User: An exposed phenylalanine on a helix marks this site on a metallo-beta-lactamase domain-containing protein from Bacillariophycidae. How does the minibinder meet it?

Target: MRSLARRIPIRGYDVAVQSCGPLGCNLYALTCLATREAAIIDPSFTNPAEYSLLQKYMEGTSVKQILLTHGHPDHVIGVADCAQQWPDATIALHPWEDENYSEACHLGPFFGLNMPEKLPKPTCSLSDGDVIAVGSSIRLRVVHTPGHAPGHVAFVDEQDGSAVIWGGDLLFRGSVGRTDFPNASSEDLLVSLVRLYDLFADESIVLSGHTTPTTLGTEEQFNVFVHKALSMSKKGIVRGAEA

Starting binder: DDDDDDDDDDEIISRIQKELAKLFLKAVKLSKKMEEEGADEDDIKKAKKIARKIRELMELLPF

Expert: Every structure and outcome here reflects a computational prediction, not an experiment. That phenylalanine, target F110, is surrounded by F24 and V28 from binder helix 1 and K48, A51, R52 and R55 from helix 2. Binder K18, A21, F24, L25, M58 and F63 meet a target loop spanning R178 to P182. Below, positions up to 63 are the binder's, higher ones are the target's, and the template is the best design so far.

User: What does A21K/R55Y do?

Expert: It is predicted to destabilize the complex severely. A21 lay against target D180 and F181, while R55 hydrogen-bonded to the F110 backbone and touched F111. The mutant cannot be placed reliably. Lysine may crowd the loop, but neither replacement is isolated.

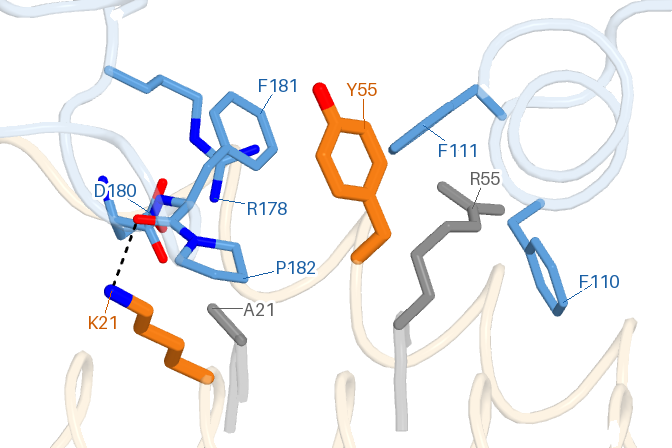
A21K/R55Y near target F110, F111, D180 and F181, with old side chains gray, new ones orange and target residues blue. These views use one predicted model apiece and draw its polar contacts as dashes; the text follows the consensus of the predictions, so the two can differ.

User: And R55L alone?

Expert: Predicted binding is essentially unchanged, so the template stays. Leucine gives up the backbone hydrogen bond and rests against F110 and F111, while M58 loses contact with F181. Nonpolar packing may offset those losses.

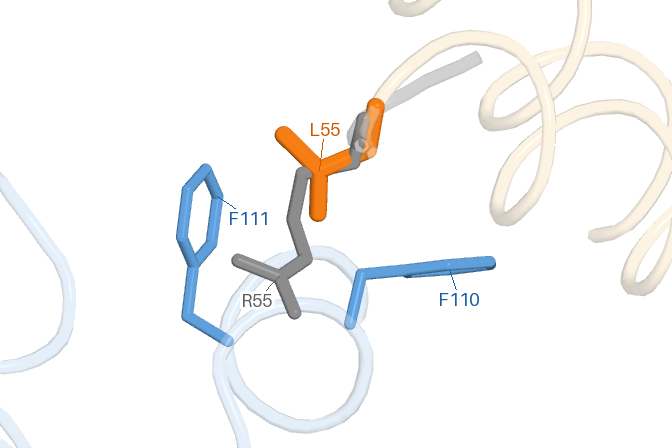
R55L beside target F110 and F111.

User: How about A21F/K48E?

Expert: This pair is computed to be highly unfavorable. A21 faced D180 and F181, K48 leaned on F110, and no dependable arrangement emerges afterward. A second setback involving a large residue at 21 suggests limited room, though K48E could contribute.

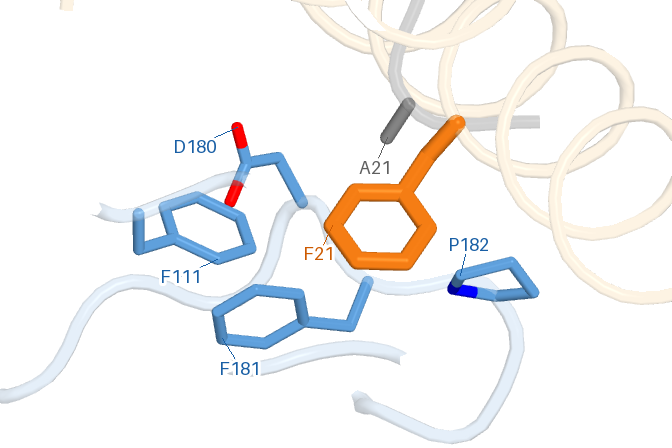
A21F near target F111, D180, F181 and P182.

User: What happens with Q17R/K18N/R52V/R55W?

Expert: Predicted binding is sharply reduced. On helix 1, Q17 grazed D180 and K18 lay against it; on helix 2, both arginines engaged F110. The mutant's position is too uncertain to show which replacement matters.

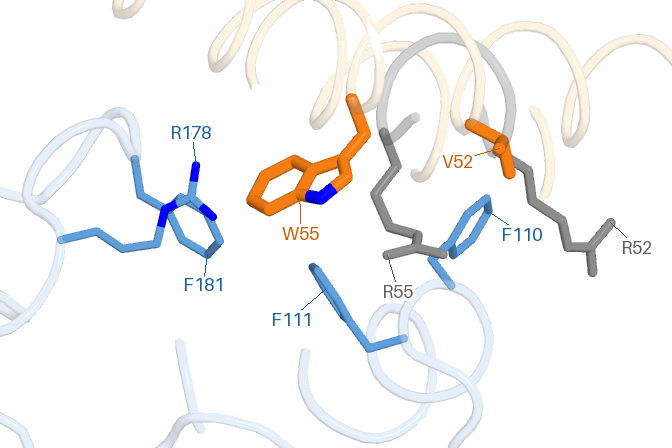
R52V/R55W with target F110, F111, R178 and F181.

User: And F24H/K48R/R52K/F63Y?

Expert: These are predicted to be very damaging together, leaving no clear binding mode. F24 nestled among L107, F110, F111 and F181, K48 and R52 flanked F110, and F63 met R178. Polar histidine plausibly suits that hydrophobic cluster poorly, but the other replacements may share responsibility.

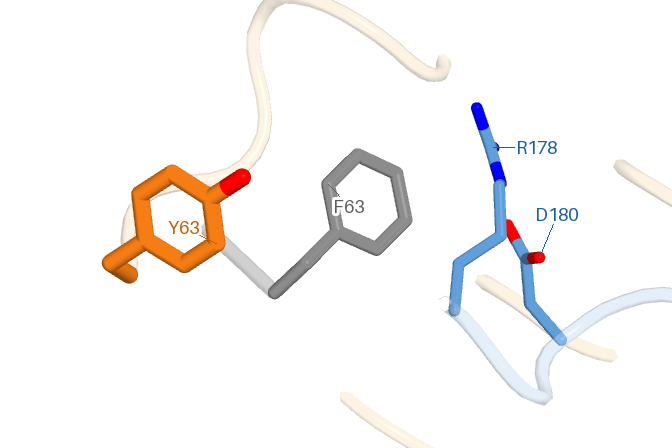
F63Y laid onto the earlier design's pose, near target R178 and D180.

User: What about Q17K/F63Q?

Expert: This mutant is predicted to stabilize the complex and becomes the template. K17 settles against D180, which glutamine only brushed, although A21 loses its D180 contact. At the binder's tail, Q63 exchanges packing against R178 for hydrogen bonds to S175 and the V176 backbone, plus contact with F225. Both a positive charge near aspartate and an amide beside polar loop atoms could help.

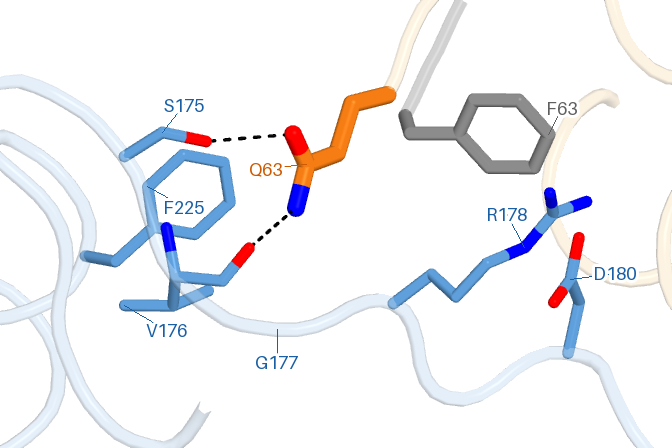
F63Q among target S175, V176, R178 and F225.

User: How does D2Y/V28T/K32I/E59Q fare?

Expert: It is computed to be strongly unfavorable, with no trustworthy placement. D2 had no steady partner, but V28 touched F110 and made a backbone hydrogen bond to H106. K32 and E59 formed salt bridges with E103 and R178, respectively. Removing both charge pairs while putting a hydroxyl beside F110 may be too costly.

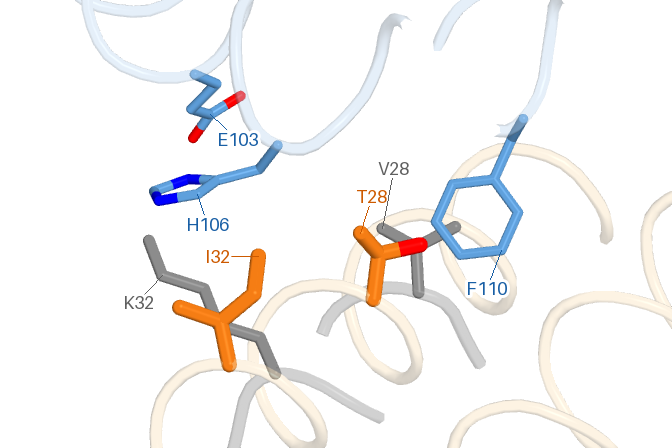
V28T/K32I near target E103, H106 and F110.

User: What does R55L do on this template?

Expert: Here it is predicted to be advantageous, and it is carried forward. Leucine again gives up the hydrogen bond to the F110 backbone and keeps contact with F111, a natural partner for a nonpolar side chain. The same replacement was neutral earlier, so context seems to matter; these contacts do not explain how.

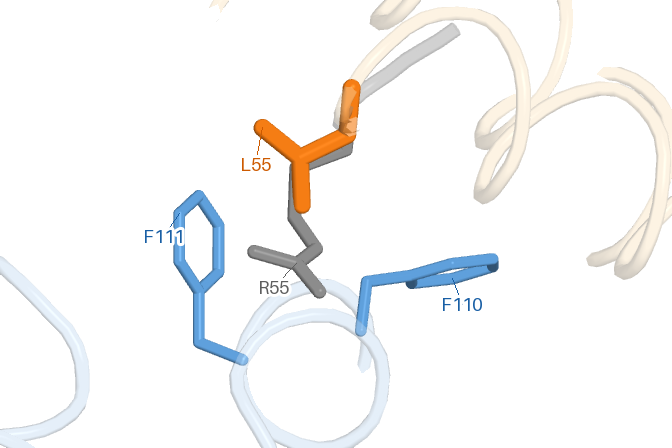
R55L next to target F110 and F111.

User: And L25P/Q63M?

Expert: Predicted binding is greatly reduced, and the binder's orientation becomes unclear. L25 covered F181 and P182, and Q63 hydrogen-bonded to S175 and V176. Proline tends to break helices, and methionine cannot reproduce the amide's bonds, so either could be responsible.

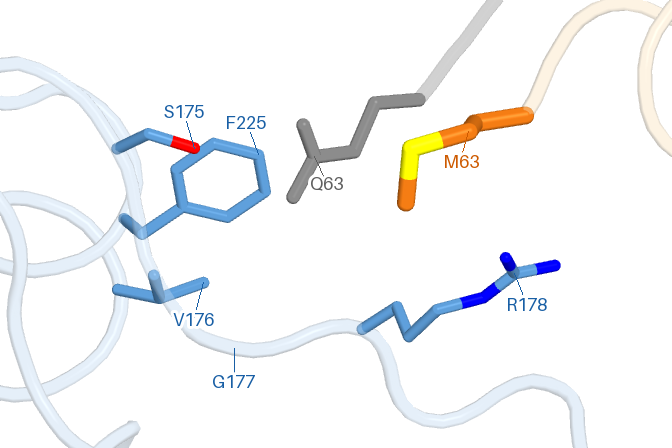
Q63M beside target S175, V176 and F225.

User: What comes of A21S/F24E/E35R/K48D?

Expert: The set is predicted to destabilize the complex heavily, yielding no credible fit. A21 touched F181, F24 filled the hydrophobic cluster, E35 skimmed H106, and K48 met F110. Burying a carboxylate at 24 is a likely penalty, consistent with the histidine mutant, though neither isolates that position.

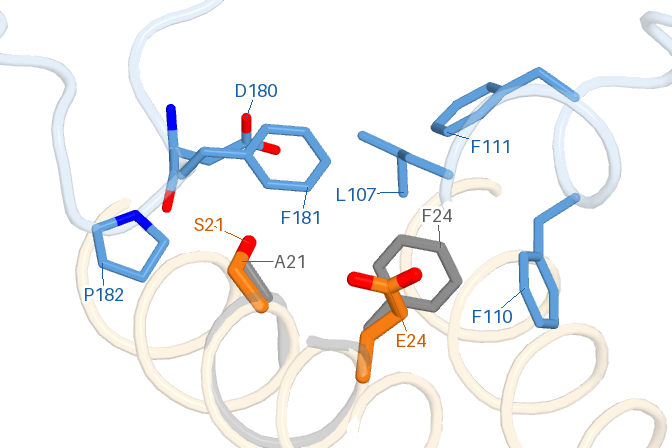
A21S/F24E laid onto the earlier design's pose, near target L107, F110, F111 and F181.

User: And K17E by itself?

Expert: That single replacement is predicted to be severely damaging. Lysine lay against D180, whereas glutamate hardly reaches it, and distant Q63 loses its bonds to S175 and V176. Charge repulsion is a reasonable inference, since both neutral glutamine and positive lysine are accommodated here.

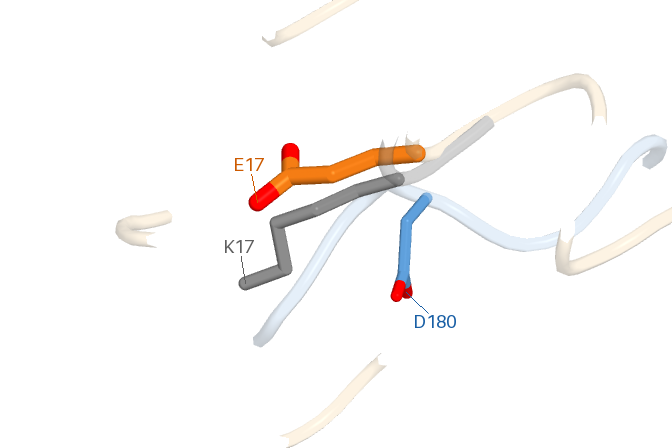
K17E beside target D180.

User: How about S31N/E35R/L55Q/M58L?

Expert: It is computed to be very unfavorable. Positions 31 and 35 lose their faint contacts around H106, and L58 only grazes D180 where methionine reached F181. Q55 regains the F110 backbone hydrogen bond and touches that residue, but leaves F111. Lost packing against two aromatic rings may outweigh the recovered bond.

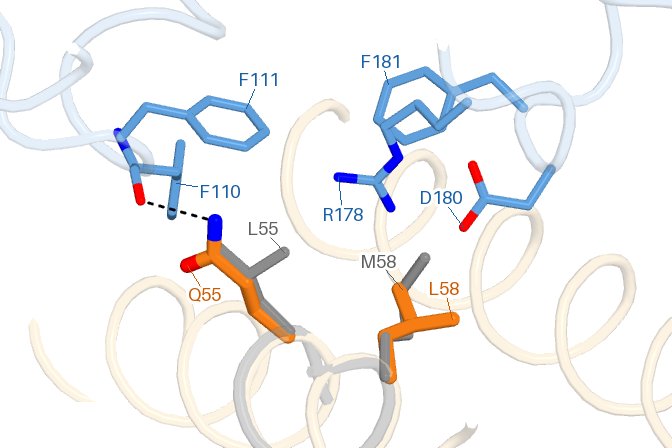
L55Q/M58L with target F110, F111, D180 and F181.

User: What does A21G/V28A/K49D/R52S do?

Expert: Predicted binding is improved, making this the template. G21 leaves F181 and only brushes D180 and P182. A28 keeps the F110 contact and adds a backbone hydrogen bond to H106, S52 largely withdraws from F110, and position 49 still has no steady partner. Elsewhere, L25 loses F181, but K18 gains hydrogen bonds to the T179 and F181 backbones and contact with P182. Smaller side chains may let helix 1 settle differently, though no single replacement can be credited.

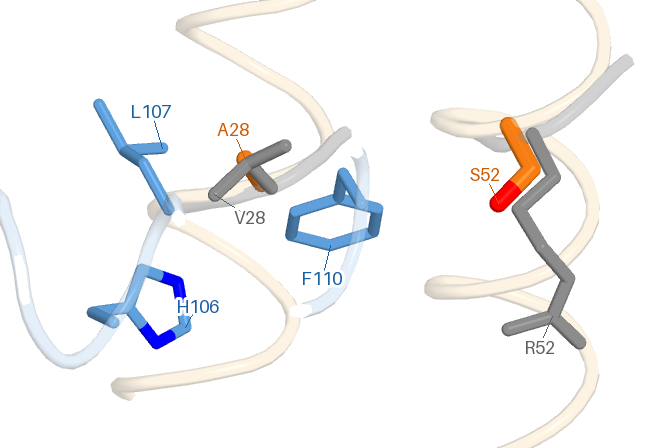
V28A/R52S near target H106, L107 and F110.

User: And K32H?

Expert: It is predicted to be tolerated, without a gain that would change the template. Histidine rests against H106 as lysine did. The earlier salt bridge from K32 to E103 is already absent in this template, which may explain the small effect.

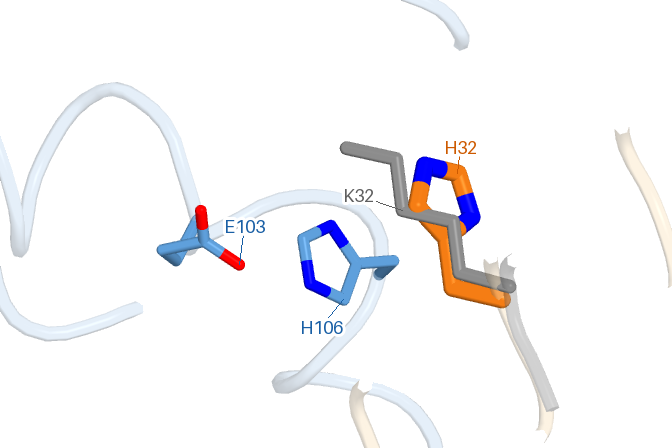
K32H beside target E103 and H106.

User: What about L25Y?

Expert: Predicted binding is about unchanged, and leucine stays. Tyrosine keeps the L107 and P182 contacts and adds F181. There appears to be room for a ring, but the extra contact brings no evident benefit.

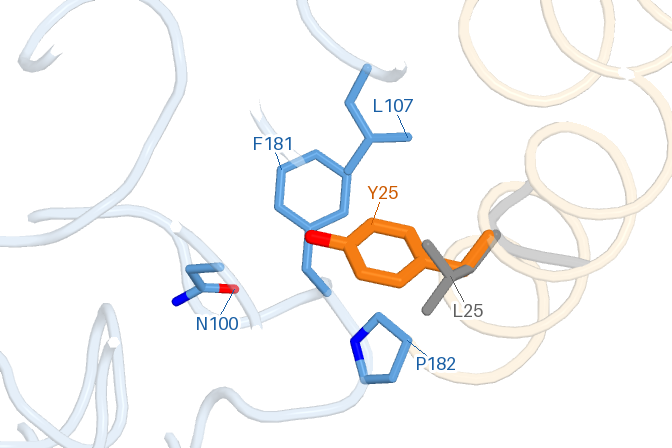
L25Y among target L107, F181 and P182.

User: And K17F/A28V/K29L/K32M?

Expert: This combination is predicted to be highly damaging, with no reliable bound arrangement. It removes the charges behind two salt bridges, K17 to D180 and K29 to E99, enlarges A28 beside F110, and replaces K32 against H106. Lost charge pairing seems a likely cause, since earlier templates accommodated valine at 28.

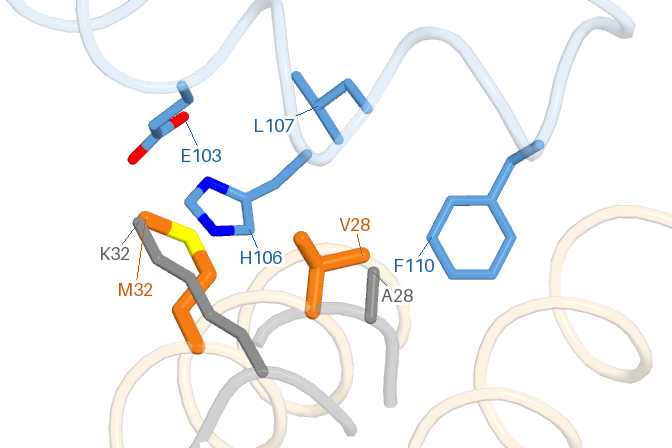
A28V/K32M near target E103, H106, L107 and F110.

User: Which design comes out best overall?

Expert: The one carrying Q17K/A21G/V28A/K49D/R52S/R55L/F63Q. Its predicted binding is greatly improved over the start, and its interface is modelled with confidence.

Final binder: DDDDDDDDDDEIISRIKKELGKLFLKAAKLSKKMEEEGADEDDIKKAKDIASKILELMELLPQ

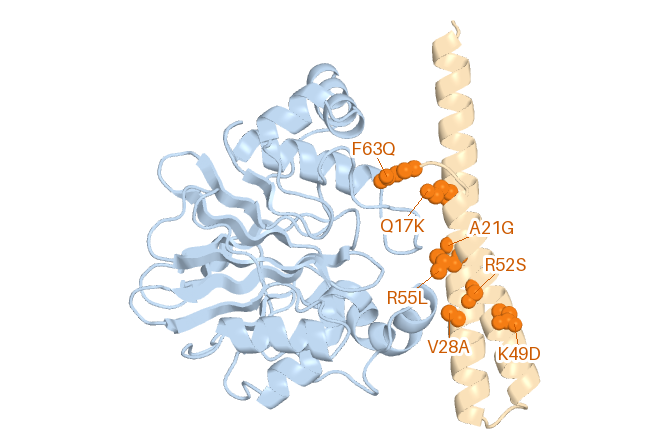
The final complex, with the target pale blue, the binder pale orange and side chains that differ from the start as orange spheres.

User: So what does this target want from a binder?

Expert: The predictions favor a hydrophobic center with a complementary polar rim. Binder F24 sits among target L107, F110, F111 and F181, supported by nonpolar L55 and M58 and by leucine or tyrosine at 25. Small residues at 21 and 28 suit the close approach of helix 1, although that evidence comes from combined replacements.

Around the rim, the favored design pairs binder K17 with target D180, K29 with E99, and E59 with R178. Binder K18 bonds to the target loop's backbone, and Q63 to S175 and V176. The clearest thing to avoid is a negative charge at 17. Combined mutants also caution against bulk at 21, polar or charged residues at 24, proline within helix 1, and stripping away the rim's salt bridges.